# Mutating a nanobody against an ArsR family regulator

The target was a bacterial DNA-binding transcriptional regulator of the ArsR family.

Target sequence: MSAEKYKDSAAVFRAFSDVKRIHIIGMLRRGERCACEILAELEISQPTLSHHMKILCDSGIVLPRKEGKWTHYSISPEGVRHAGNLLKELTDKDA

Starting nanobody, numbered sequentially along the chain: EVQLVESGGGLVQAGGSLRLSCVASGISISGKTMAWYRQPPGNERDWVATITLVMTHYADSVKGRFTVSRDNAKNTLYLQMNSLEPEDTATYYCWDEDRDIWGQGTLVTVSS

Folding the sequences together gives this model.
Amino acid sequence: MSAEKYKDSAAVFRAFSDVKRIHIIGMLRRGERCACEILAELEISQPTLSHHMKILCDSGIVLPRKEGKWTHYSISPEGVRHAGNLLKELTDKDA
Amino acid sequence: EVQLVESGGGLVQAGGSLRLSCVASGISISGKTMAWYRQPPGNERDWVATITLVMTHYADSVKGRFTVSRDNAKNTLYLQMNSLEPEDTATYYCWDEDRDIWGQGTLVTVSS
């Protein structure tokens, strides 16, 4: 496995390695949410939210959609499937 | 100063191809979530494609015809547009998710 693949793999699972990010993912399970709604519920600063959303988007788990002044976020089914497949691939004793 | 500059737009006949470029300065685009949007004349800006560290995503209307990619050495995001249709006529913008920064746009006109 190349160093690039290791880095990419780590970035995928970083999405799930923080309590706030898991909370955000939970909020998105019911549908797309604007950054304003996420800020209000988590009671965190905008720079802190921006940090978490960058990690979630870079991982492929969350897809951003810019509309007007607000970014809206949704769970990417393709990203979730990729992460699940990656977990199996990385832990498969036959690999 | 962080800037995104699109280029490569122009007039093309239906069925043709164009490649758009978005050159970034002041930031590295390596591994970042970035996207292409387009604004048809008189309409709202619509999402086209997103590239992340690990994958790409496309709007249904362009899937199979458009490809987003990047060249980290040139710090440039690309949109390859094939099988262009008149409905693809729009100003195309690149967007950096992290900093919420847009380019100024490049016009694509597809004639029938």

All structures were computed, and each mutation's effect came from comparing predicted interfaces rather than from measurement.

## 1. D98L

Predicted engagement of the target was essentially unchanged by D98L. In the baseline, the best design so far, D98 in CDR3 rested against the target's K54. Leucine found no lasting partner, while CDR2 gained contacts and CDR1 lost some, perhaps balancing out.

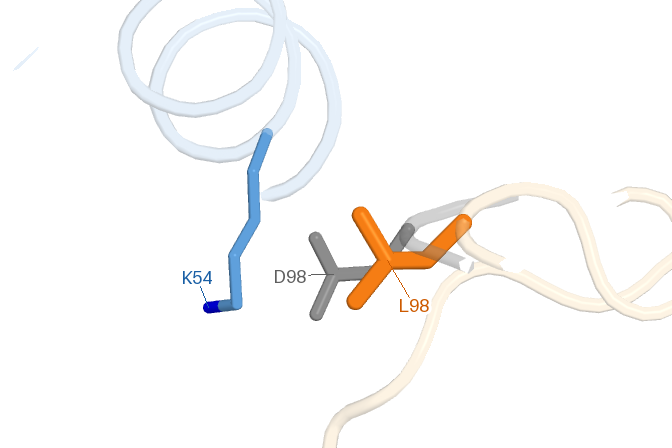
D98L beside the target's K54, with the old side chain gray, the new one orange and target residues blue. Throughout, dashed lines are the polar contacts of just the one model drawn; the text follows the consensus of the predictions, so the two can differ.

## 2. T52I

Modelled affinity with T52I was far lower than the baseline's. The small CDR2 threonine had sat against the target's D58. Isoleucine replaced its hydroxyl with a larger hydrocarbon group, and no reliable bound structure emerged.

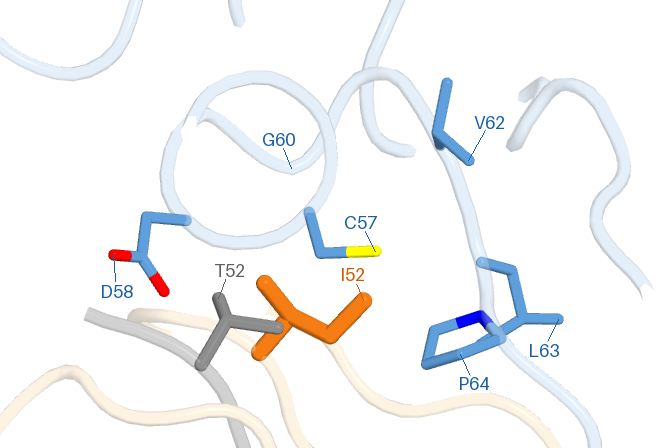
T52I with the target's C57, D58 and G60.

## 3. T52Y

The T52Y candidate was predicted to perform much worse than the baseline. Tyrosine offered a hydroxyl, but on a long, rigid ring that probably could not fit beside the target's D58. Its placement on the target was too uncertain to assign contacts.

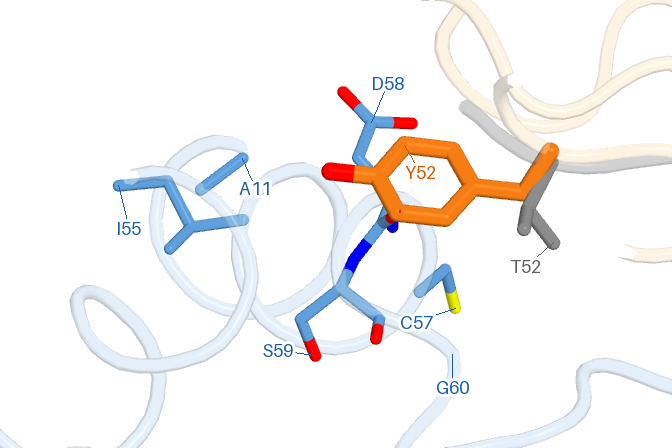
T52Y laid onto the earlier design's pose, near the target's C57, D58, S59 and G60.

## 4. T33H

When T33H was introduced, predicted binding declined sharply. T33 in CDR1 had hydrogen-bonded to the target's D58 and the backbone at C57 and D58, and touched P64. Histidine gave no dependable binding arrangement, perhaps because its ring could not reproduce those short-range bonds.

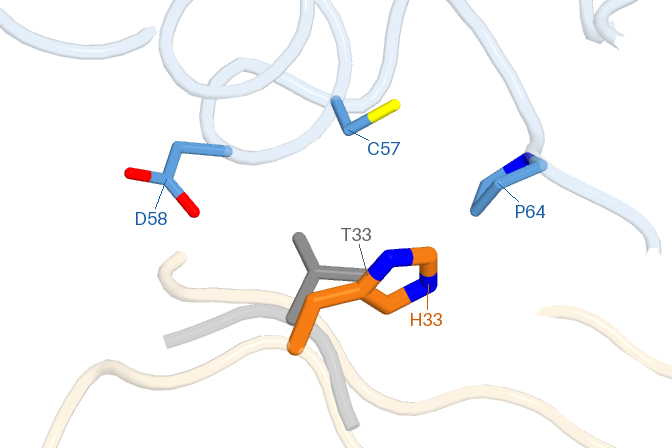
T33H with the target's C57, D58 and P64.

## 5. V54I

For V54I, expected binding was on par with the baseline's. Both side chains at this CDR2 position touched the target's D8, V12 and H82, so the extra carbon reached nothing new. The binder's W47 and T50 slipped away from the target's L63.

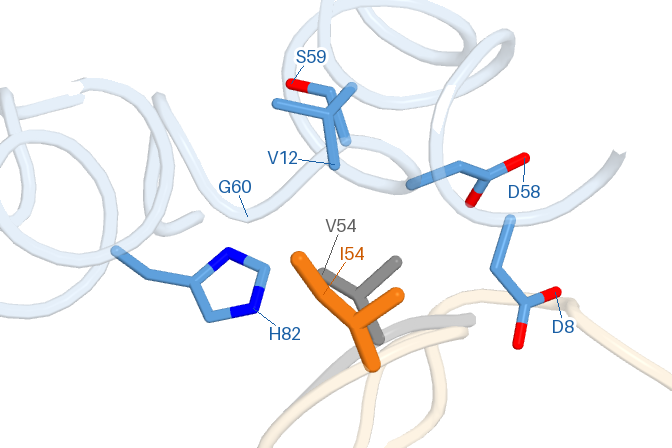
V54I among the target's D8, V12 and H82.

## 6. T52L

Modelled engagement fell steeply with T52L, and no trustworthy complex was obtained. Leucine branches farther from the backbone than isoleucine, yet the result was the same, suggesting that the space beside the target's D58 suited something small and polar.

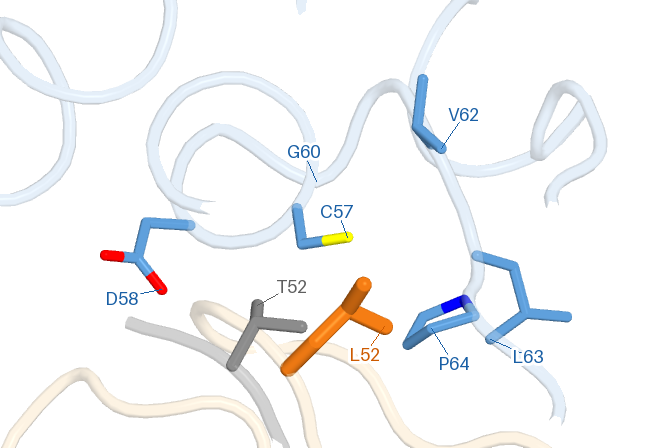
T52L near the target's C57, D58 and G60.

## 7. M55A

Predicted affinity was lower with M55A. The CDR2 methionine had stretched across the target's G60, E78 and G79, whereas alanine reached only E78. The binder's K32 and D98 gained salt bridges, but these apparently did not offset the lost coverage and T33's diminished hydrogen bonding.

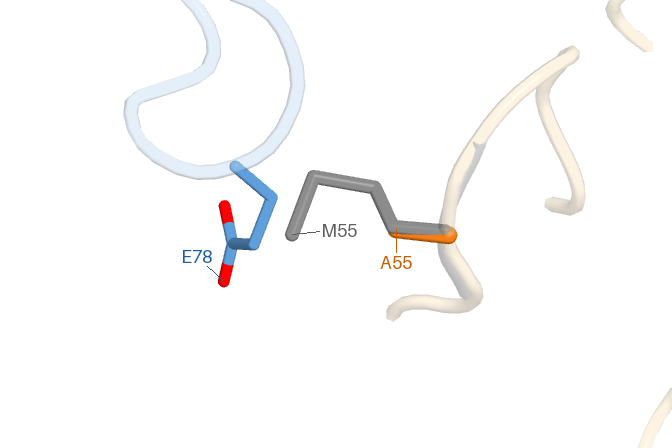
M55A beside the target's E78, with the old binder laid onto the new pose.

## 8. H57F

The H57F candidate outperformed the baseline in the prediction and replaced it. Histidine at this CDR2 position had touched only the target's L63. Phenylalanine kept that contact and added G60, S76 and E78. A larger, nonpolar ring plausibly covered this patch better.

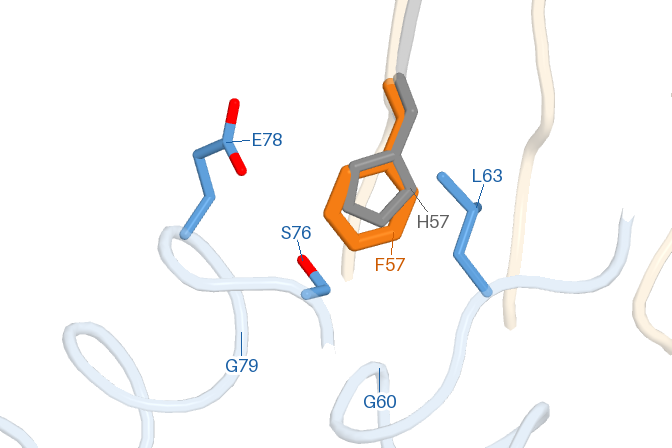
H57F with the target's G60, L63, S76 and E78.

## 9. E97Y

Adding E97Y greatly improved predicted binding, making this candidate the baseline. Glutamate in CDR3 had touched the target's P64 and hydrogen-bonded to Y73. Tyrosine did both and also lay against K54 and Y73, while the binder's D98 gained a salt bridge to K54. Broader packing, or removing a charge from beside P64, may have helped.

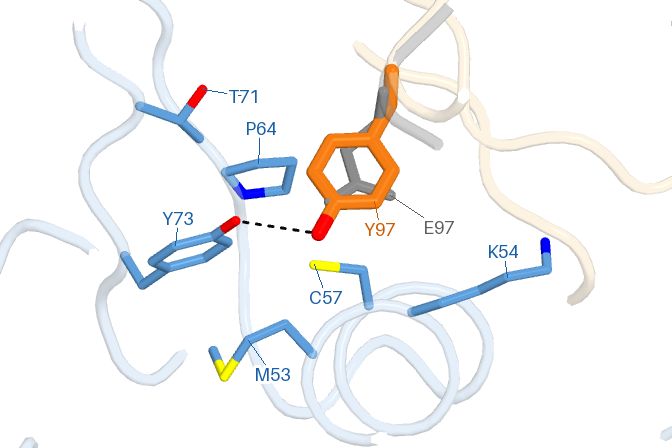
E97Y among the target's K54, P64 and Y73.

## 10. D98Y

With D98Y, expected binding stayed near the baseline's. Tyrosine gave up the salt bridge to the target's K54 but still touched that residue, and added packing and a hydrogen bond with D58. The trade appeared even, and D98 stayed.

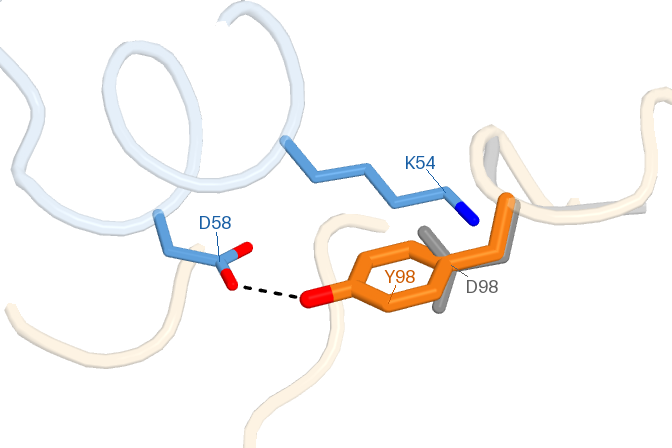
D98Y with the target's K54 and D58.

## 11. T52I

Repeated on the baseline carrying F57 and Y97, T52I again sharply weakened predicted engagement. This time the contacts could be read: isoleucine touched the target's C57, D58 and G60 but lacked threonine's hydrogen bond to the D58 backbone. The binder's V54 also left the target's D8 and V12, suggesting that the added bulk displaced the loop.

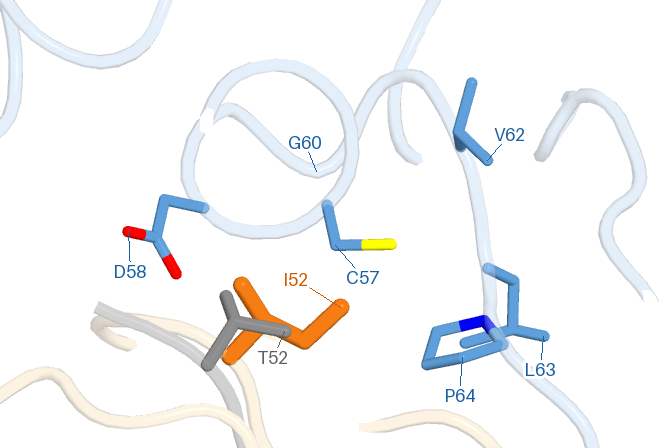
T52I in the updated baseline, with the target's C57, D58 and G60.

## 12. Y97P

Modelled affinity with Y97P was similar to the baseline's, so tyrosine stayed. Proline kept only the target's P64, losing K54 and Y73. However, the binder's T33 and L53 gained backbone-mediated hydrogen bonds with the target's D58, which may have compensated.

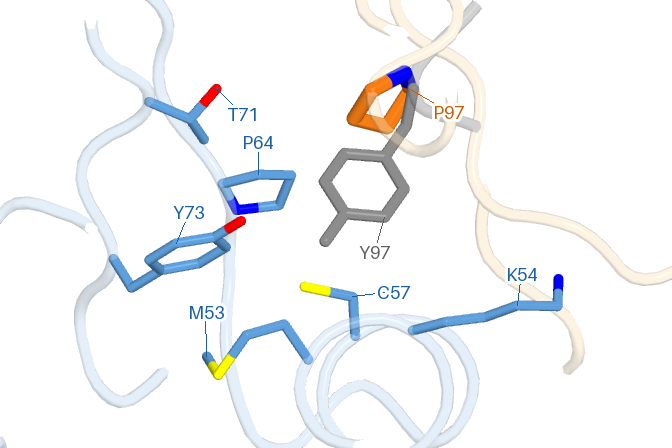
Y97P with the target's K54, P64 and Y73.

## 13. L53I

The L53I candidate was predicted to perform worse than the baseline. Leucine in CDR2 had by now settled against the target's D58; isoleucine kept that contact and added A11. The contacts did not explain the decline, though branching next to the backbone might have constrained the loop.

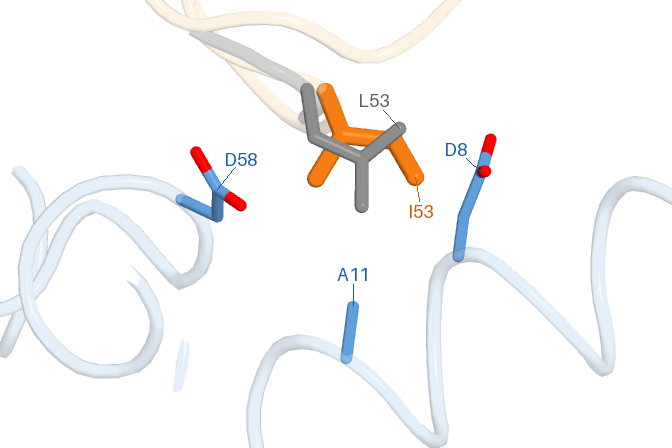
L53I with the target's A11 and D58.

## 14. D100S

When D100S was introduced, predicted binding held steady. The CDR3 aspartate had formed a salt bridge with the target's K66, and serine substituted a hydrogen bond. A neutral polar partner seemed sufficient, but with no gain, D100 remained.

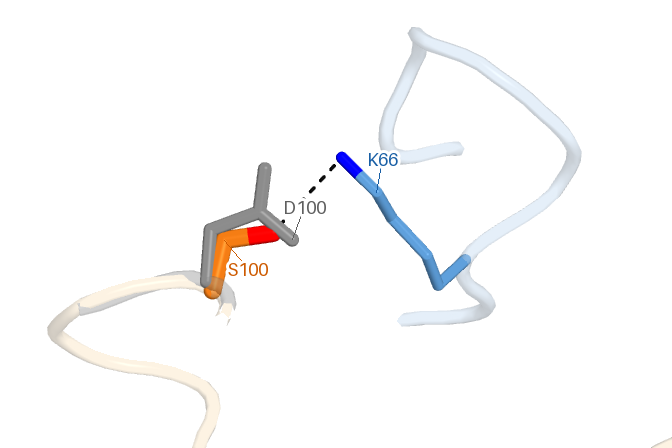
D100S beside the target's K66.

## 15. Y97I

For Y97I, expected binding was much weaker than the baseline's. Isoleucine retained only the target's P64, and the binder's W47 and T50 lost the target's L63. Proline had shown those same losses without a penalty, so they were not the whole explanation. Isoleucine did not bring the extra hydrogen bonds to the target's D58, which may account for the difference.

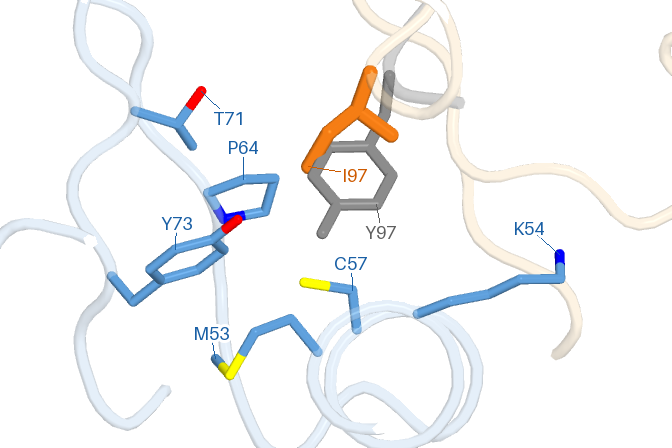
Y97I with the target's K54, P64 and Y73.

## 16. L53Q

Predicted engagement strengthened with L53Q, and it became the baseline. Glutamine rested against the target's D58 as leucine had, but its backbone also hydrogen-bonded to that residue's backbone. Since the new bond did not involve the side chain, the flexible, polar glutamine may have helped by letting the loop settle beside the aspartate.

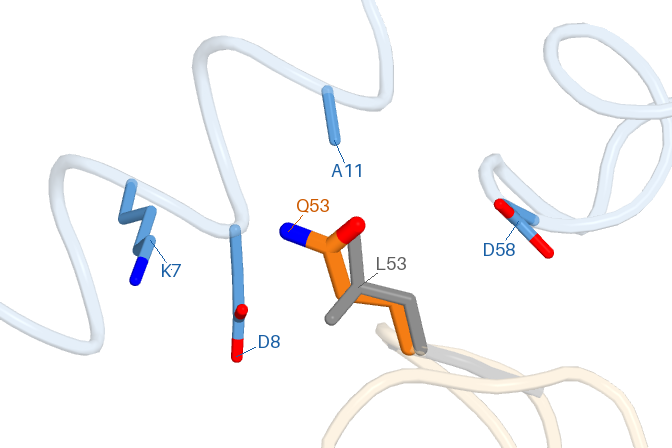
L53Q with the target's D8, A11 and D58.

## 17. T33N

Modelled affinity was lower with T33N. Threonine had hydrogen-bonded to the target's D58 and pressed against P64, while asparagine only grazed C57, D58 and P64. The binder's T52 also lost its hold on D58. As with histidine, polarity alone seemed unable to replace threonine's fit.

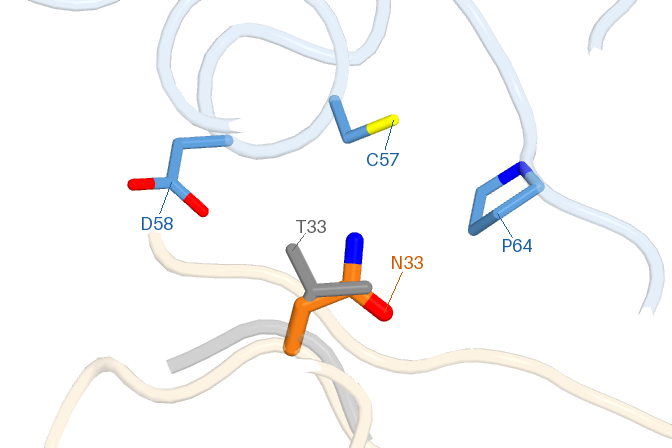
T33N near the target's C57, D58 and P64.

## What the predictions favor

The best design combined H57F, E97Y and L53Q. It had a confidently modelled interface and was predicted to bind far better than the starting nanobody.

Final sequence: EVQLVESGGGLVQAGGSLRLSCVASGISISGKTMAWYRQPPGNERDWVATITQVMTFYADSVKGRFTVSRDNAKNTLYLQMNSLEPEDTATYYCWDYDRDIWGQGTLVTVSS

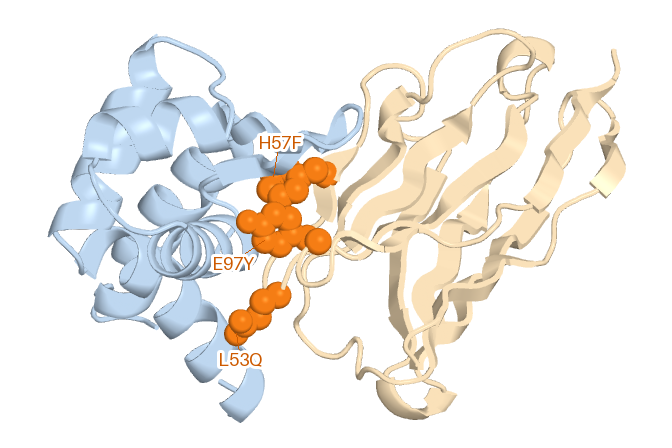
The final complex, with the target pale blue, the binder pale orange and the side chains changed from the start as orange spheres.

Around the target's D58, the predictions favor a close, polar fit. The binder's T33 and T52 both hydrogen-bonded there, and every replacement tried was larger and did worse. At neighboring position 53, glutamine was preferred to leucine, and leucine to isoleucine.

On either side, the predictions favor broad coverage. The binder's F57 spanned the target's G60, L63, S76 and E78, while the long M55 reached E78, G79 and H82. The binder's Y97 covered the target's K54, C57, P64 and Y73, although proline matched it with different contacts.

Other sites looked more tolerant. Position 54 accepted valine or isoleucine against the target's D8 and V12, and positions 98 and 100 could do without a negative charge. The target's K66 was also held by the binder's Y37, W95 and W102, which were never varied.

The changes to avoid, by these predictions, are extra bulk at binder positions 33 and 52, trimming 55 to alanine, and isoleucine at 53 or 97.